# A minibinder for gamma-butyrobetaine dioxygenase

A tryptophan on a loop is the landmark of this site on gamma-butyrobetaine dioxygenase from Planctomycetia. A glutamate sits beside it, and strands elsewhere in the site present a tyrosine and an arginine. Facing them is a helical minibinder of 92 residues.

Target sequence: MSNVPLDLQALRELGRLHVVWNDGETDFPFVFLRRQCQCAQCVNEWTGEQILDPASVSDDISVESMDLVGSYAVRIHWSDGHNSGLFTWDRLRELSRLLES

Starting binder: SRLRRALQAMLARVYREIAERAGEGMASRIMMRLASQNDMEYFYNDSRPDEIRYFIFALVRILRSELASGADVEVAKGVMKQYYDEVLRLAQ

This is the structural model for those sequences.
């Protein structure tokens, strides 16, 4: 089943990314998403080991802009200058379940 | 395009190695999982270097979850590493 969102909005005043799915909604704290980045600067693509120190991410992290990547992901340009990471729709759905646990 | 051919060659060789070691059913399942999580037309035609590195991460994650043998995972990674520098260069 497709996890493509119906809507995606950066709520900068709340510090949250709002995602509307076909069966619900998720508000992702920006700081949570930034710490979950899996680009090659944040994790080793061969081993999966985290390179990013989560403590280095400011609680004030915000989204400067977003770009769609094909039909399967969003790239987020973070206020700390980080812009090499993307979040696939499947990854966002997986992360939404992590937030609920 | 040269990028498309290199990426297709890489995935075809990964398929063949898995099929020889773990069976064609397993190879097919891995490739179907990869395709379901990605936009393969975008990947082949429009990928930037950082998107290729994420794709490699995604495939390695699938290999670790599907293959019982860590040695088989390392063989598949070895195949991808043979193409790594070339595909990143072509994607620039």
């Amino acid at each position: 089943m497709s996890n493509v969102p119906l809507d995606l909005q950066a709520l900068r005043e709340l510090g949250r990314l709002h995602v509307v799915w076909n069966d619900g909604e998720t508000d992702f704290p920006f700081v949570f998403l930034r710490r979950q980045c899996q680009c090659a600067q944040c994790v080793n693509e061969w081993t999966g080991e985290q390179i990013l120190d989560p403590a280095s991410v400011s609680d004030d992290i915000s989204v400067e802009s977003m770009d769609l990547v094909g039909s399967y992901a969003v790239r987020i340009h973070w206020s700390d200058g980080h812009n090499s990471g993307l979040f696939t729709w499947d990854r966002l759905r997986e992360l939404s379940r992590l937030l609920e646990s | 395009s040269r990028l498309r051919r290199a990426l297709q060659a890489m995935l075809a060789r990964v398929y063949r190695e898995i099929a020889e070691r773990a069976g064609e059913g397993m190879a097919s399942r891995i490739m179907m999982r990869l395709a379901s999580q990605n936009d393969m037309e975008y990947f082949y035609n429009d990928s930037r270097p950082d998107e290729i590195r994420y794709f490699i991460f995604a495939l390695v994650r699938i290999l670790r979850s599907e293959l019982a043998s860590g040695a088989d995972v390392e063989v598949a990674k070895g195949v991808m590493k043979q193409y790594y520098d070339e595909v990143l260069r072509l994607a620039q």

All structures and outcomes here are computed rather than measured, reflecting how a structure prediction model rates each variant's interface. Each trial makes one or two replacements in the baseline, the best design so far.

Trial 1. Problem: What does I56S/F57L, in the binder's fourth helix, do? Solution: The predicted effect is strongly negative, and the starting design remains the baseline. Binder Ile56 originally rests against target Glu45 and Trp46, while binder Phe57 meets target Gln38, Val43, Glu45 and Gly48. The model cannot place the variant reliably, so its contacts are unknown. Lost hydrophobic packing is a plausible cause, but neither replacement can be singled out.

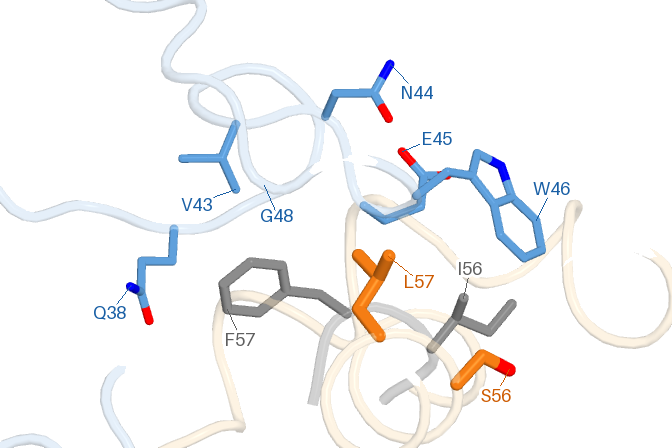
I56S/F57L overlaid on the baseline pose near target Gln38, Val43, Glu45 and Trp46, with old side chains gray, new ones orange and target residues blue. Here and below, any dashes link polar atoms that lie close in one sampled model; the text counts only contacts that most of the models share.

Trial 2. Problem: How does N38F, in a binder loop, fare? Solution: It comes out far ahead in the prediction and becomes the baseline. Both asparagine and phenylalanine lie against target Tyr72, so the partner stays the same. A broad aromatic ring probably offers the tyrosine a better packing surface than a small polar amide does.

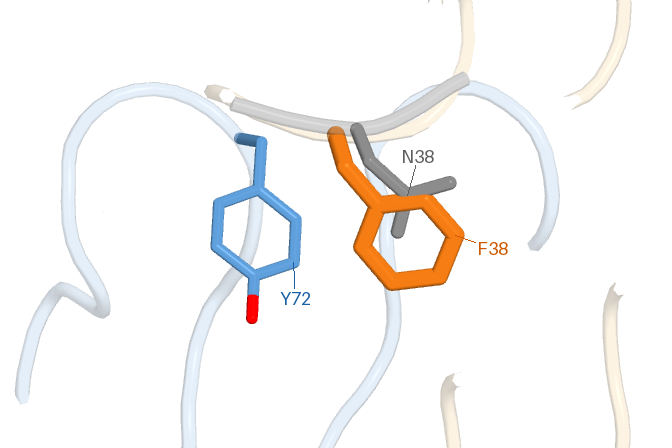
N38F beside target Tyr72.

Trial 3. Problem: What follows from M10F/Y84H, in the first and fifth helices? Solution: The variant is less likely to bind, by the model, and is set aside. Binder position 10 has no lasting contact with the target in either form. Binder Tyr84 hydrogen bonds to target Glu45 and touches both it and Trp46, whereas histidine keeps only the tryptophan contact. Losing the glutamate may matter, though an indirect effect of M10F cannot be excluded.

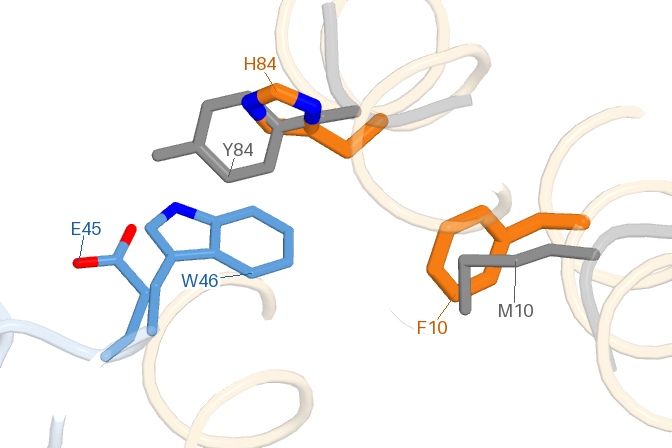
M10F/Y84H, shown with target Glu45 and Trp46.

Trial 4. Problem: Where does F43V/F57H, in the third and fourth helices, leave the design? Solution: The pair is expected to help, and both replacements carry forward. Binder position 43 only grazes target Tyr72 before and after, and histidine at 57 keeps phenylalanine's contacts with target Gln38, Val43 and Glu45. Elsewhere, binder Phe38 gains target Thr88 and binder Arg61 gains target Gln38, while binder Arg53 stops packing against target Glu45. The smaller side chains may let the interface settle differently, but the credit belongs to the pair.

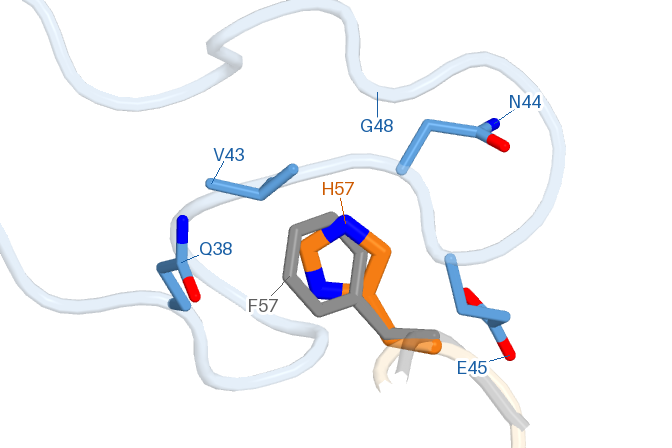
F57H among target Gln38, Val43 and Glu45.

Trial 5. Problem: What happens with G25E/H57L, in the second and fourth helices? Solution: The prediction is essentially unchanged, so the baseline stays. Binder position 25 makes no stable target contact either way. Leucine meets target Gln38, Val43 and Glu45 as histidine does, and binder Arg61 trades packing for a hydrogen bond with target Gln38. This suggests that position 57 has no special need for a ring.

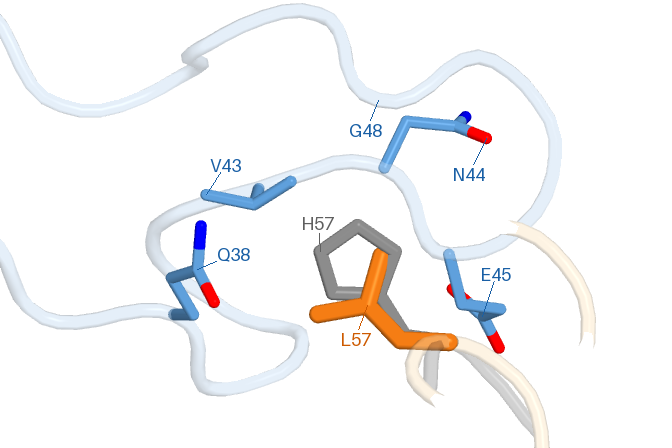
H57L with target Gln38, Val43 and Glu45.

Trial 6. Problem: How does I56K alone, in the fourth helix, compare? Solution: It falls behind in the prediction and is dropped. Isoleucine packs against target Trp46. Lysine keeps that contact and adds packing, a salt bridge and a backbone hydrogen bond with target Glu45, while binder Arg53 and His57 also gain contacts. These gains do not explain the result. One possibility is that pulling a charged group out of water beside the tryptophan costs more than the new bonds repay.

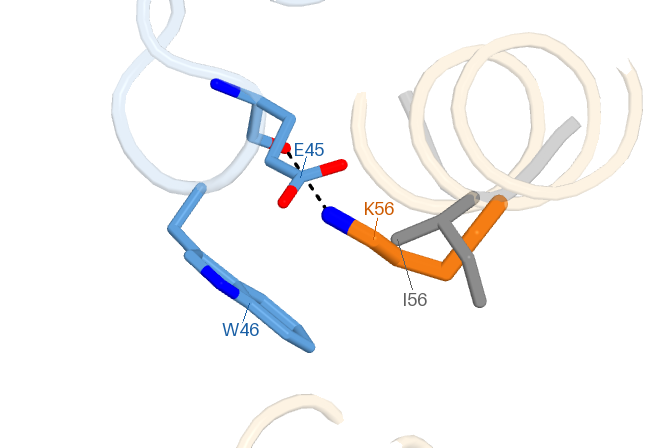
I56K next to target Glu45 and Trp46.

Trial 7. Problem: What is the effect of M31I/Y84H, in the second and fifth helices? Solution: The predicted effect is neutral, and neither replacement is kept. Binder position 31 has no consistent target partner. This time histidine at 84 preserves the hydrogen bond to target Glu45 and the contact with Trp46, giving up only packing on the glutamate. Set beside trial 3, this hints that the hydrogen bond matters, although the baseline and accompanying replacement also differ.

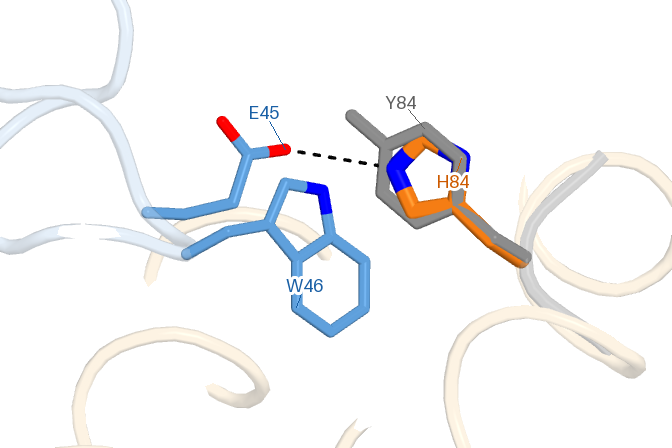
Y84H facing target Glu45 and Trp46.

Trial 8. Problem: What does the loop replacement R48A do? Solution: The variant is about as likely to bind, by the model, and the baseline holds. Binder Arg48 sits near target Arg75, bringing positive charges together, while alanine makes no persistent contact. Any repulsion seems to cost little, perhaps because binder Asp50 and Glu51 supply negative charge to the same target arginine.

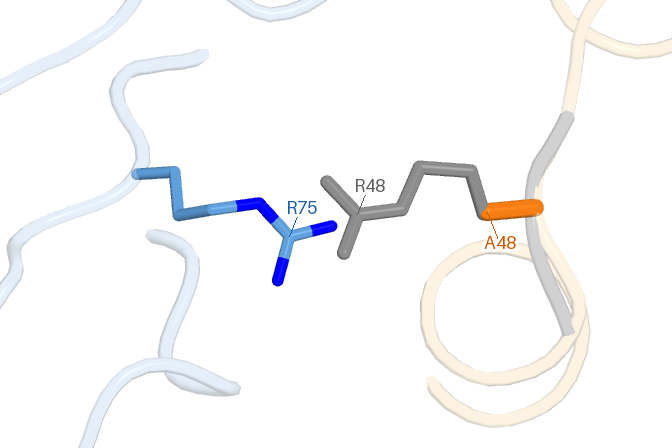
R48A near target Arg75.

Trial 9. Problem: How does R48P/E51D, in that loop and the fourth helix, turn out? Solution: It is expected to hurt and is not retained. Proline merely brushes target Arg75. Aspartate at 51 keeps glutamate's salt bridge to that arginine and its contact with target Leu86, but loses target Val69. Binder Asp50 also loses its bridge to the arginine, while binder Val43 gains packing on target Tyr72. Either the shorter acid or the stiffer loop could be disturbing the charged cluster.

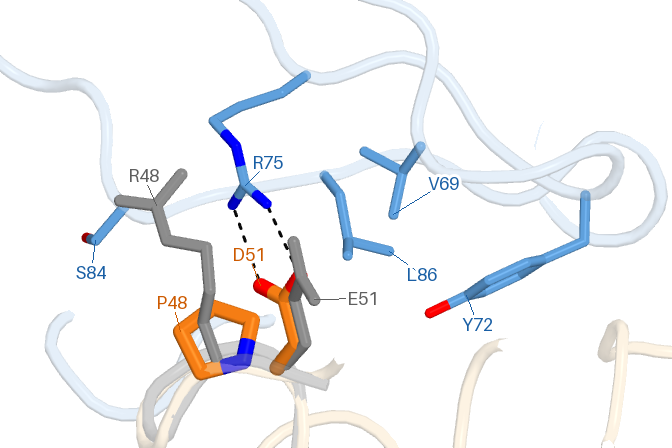
R48P/E51D with target Val69, Tyr72, Arg75 and Leu86.

Trial 10. Problem: What comes of F38V/D50N, in a loop and the fourth helix? Solution: By the model, this variant is much less likely to bind, and the baseline stands. Valine still touches target Tyr72 but lacks phenylalanine's contact with Thr88. Neutral asparagine gives up the salt bridge to target Arg75 and lies against target Ser84, and binder Arg61 loses target Gln38. Aromatic packing and a charge pair disappear together, so their shares are unclear.

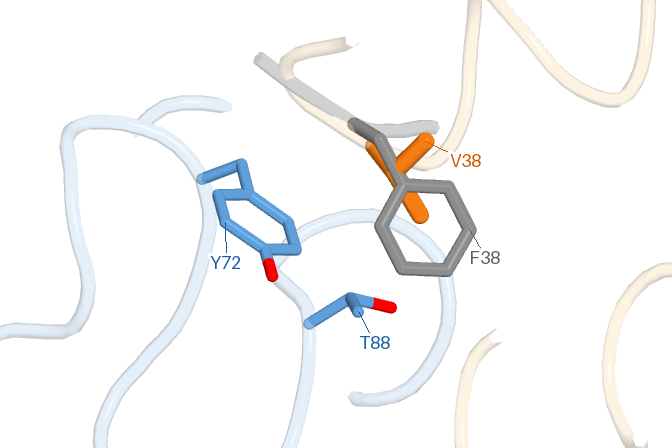
F38V beside target Tyr72 and Thr88.

Trial 11. Problem: What does F38D do on its own in the binder loop? Solution: It lands far behind in the prediction, so phenylalanine stays. Aspartate remains against target Tyr72 but misses Thr88, and binder Glu51 loses target Val69. As a single replacement, this supports the reading of trial 2: a small polar side chain seems a poor substitute for a ring here.

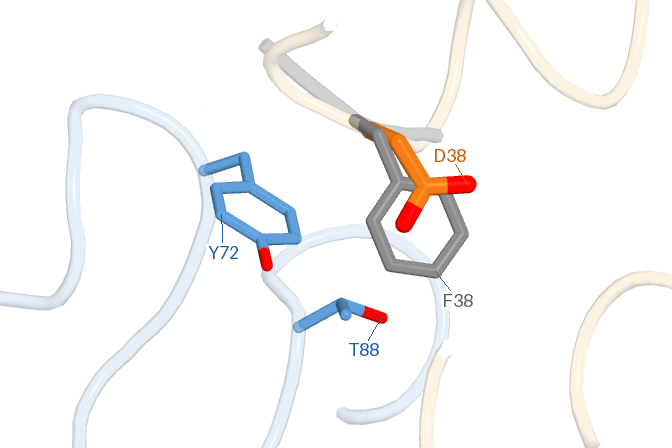
F38D with target Tyr72 and Thr88.

Trial 12. Problem: How does the design respond to D39Q/M80S, in a loop and the fifth helix? Solution: The predicted effect is large and negative, and both are discarded. Glutamine keeps aspartate's contacts with target Ser71 and Tyr72 and adds a hydrogen bond to the Ser71 backbone. Serine at 80, like methionine, touches target Trp46. Binder His57 gains a bond to the target Gln38 backbone, and binder Arg64 loses packing on target Thr47. These shifts hardly explain so large a drop, though serine presumably covers the tryptophan less well.

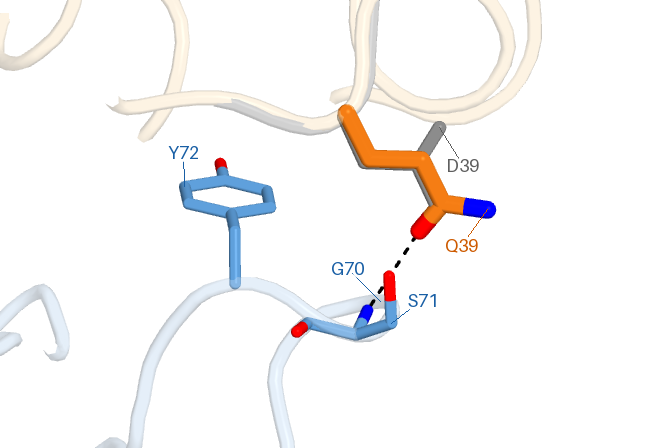
D39Q alongside target Gly70, Ser71 and Tyr72.

Trial 13. Problem: What about I56V/H57G, both in the fourth helix? Solution: This design is more likely to bind, by the model, and becomes the baseline. Valine preserves isoleucine's contact with target Trp46. Glycine gives up histidine's packing on target Gln38 and Val43 and only skims Glu45. Binder Arg61 moves away from the like-charged target Arg91 but also loses a salt bridge to target Glu94. The contacts offer no clear explanation, though less bulk may let the helix sit more comfortably.

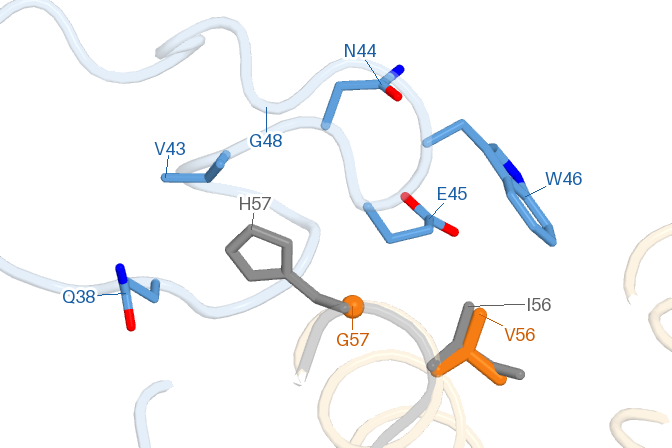
I56V/H57G near target Gln38, Val43, Glu45 and Trp46.

Trial 14. Problem: Where does F38D/K77R, in a loop and the fifth helix, rank? Solution: It is expected to hurt badly, and the baseline is unchanged. Beforehand, binder Phe38 meets target Tyr72, and binder Lys77 lies against target Trp46 and bonds to its backbone. The variant has no dependable predicted placement. F38D is the likelier cause, given trial 11, but K77R is not tested alone.

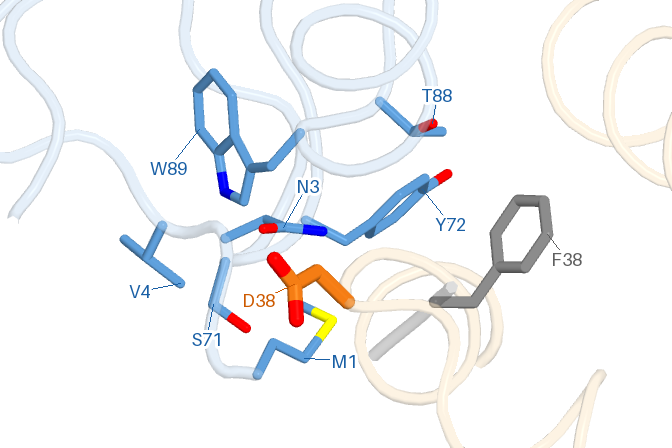
F38D overlaid on the baseline pose, with target residues including Ser71, Tyr72 and Thr88.

Trial 15. Problem: What results from F38I/V56L, in a loop and the fourth helix? Solution: The pair comes out behind in the prediction and is left out. Isoleucine still meets target Tyr72, and leucine still meets target Trp46. However, binder Asp39 loses its packing and backbone hydrogen bond with target Ser71, and binder Tyr84 loses packing on target Glu45. Both new side chains are hydrophobic, so shape probably matters at one or both positions.

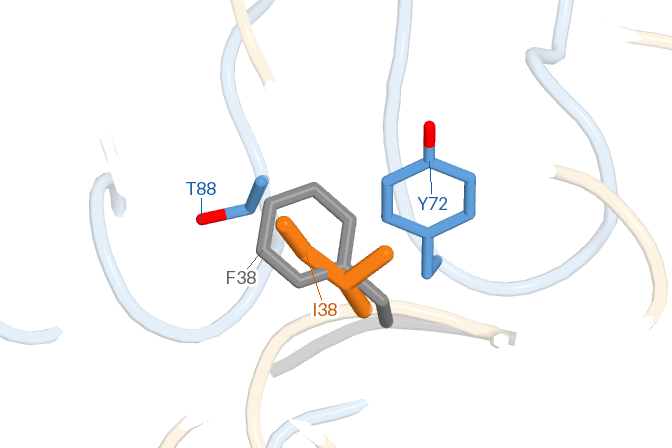
F38I next to target Tyr72 and Thr88.

Trial 16. Problem: How does D46E/K77I, in the third and fifth helices, fare? Solution: It comes out about level in the prediction and is not adopted. Binder position 46 has no regular target contact with either acid. Isoleucine keeps lysine's packing on target Trp46 but cannot make its hydrogen bond, and binder Arg64 loses its contacts with target Thr47. Those links appear dispensable while the tryptophan remains covered.

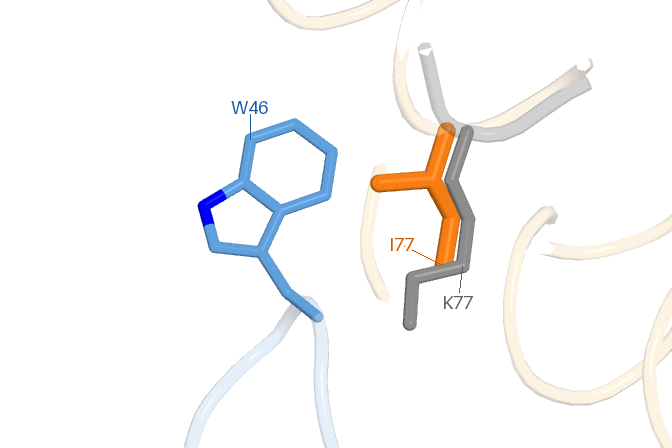
K77I against target Trp46.

The best design overall is the one from trial 13. It carries N38F/F43V/I56V/F57G relative to the start, is predicted to be far more likely to bind, and has a confidently modelled interface.

Final binder: SRLRRALQAMLARVYREIAERAGEGMASRIMMRLASQFDMEYVYNDSRPDEIRYFVGALVRILRSELASGADVEVAKGVMKQYYDEVLRLAQ

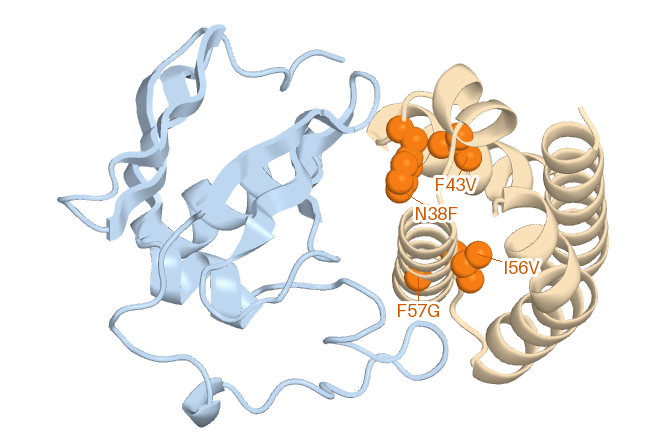
The final complex, with the target pale blue, the binder pale orange and side chains that differ from the start as orange spheres.

What does this target want from a binder? The predictions most clearly favor phenylalanine at binder position 38, against target Tyr72, where single replacements put it far ahead of asparagine and aspartate. Nearby, binder Asp39 hydrogen bonds to target Ser71. Binder Tyr42 packs against target Val69, Gly70 and Tyr72, and binder Tyr54 against target Gln38, Leu86 and Thr88, although no trial varies either.

Around target Trp46, the favored design supplies a largely hydrophobic lining from binder Val56, Val60, Met80 and Tyr84, along with the side chains of Lys77 and Lys81. Position 56 appears to suit valine or isoleucine, and position 84 a ring that can hydrogen bond to target Glu45. Position 57 needs no bulk in the model, at least with valine beside it. At target Arg75, the predictions favor keeping both binder acids, Asp50 and Glu51, though that evidence comes from paired replacements.

The predictions argue against small polar residues at binder position 38 and lysine at 56, and more tentatively against serine at 56 or 80. They also caution against judging a design by added contacts, since a new salt bridge can accompany a worse prediction and a removed side chain a better one.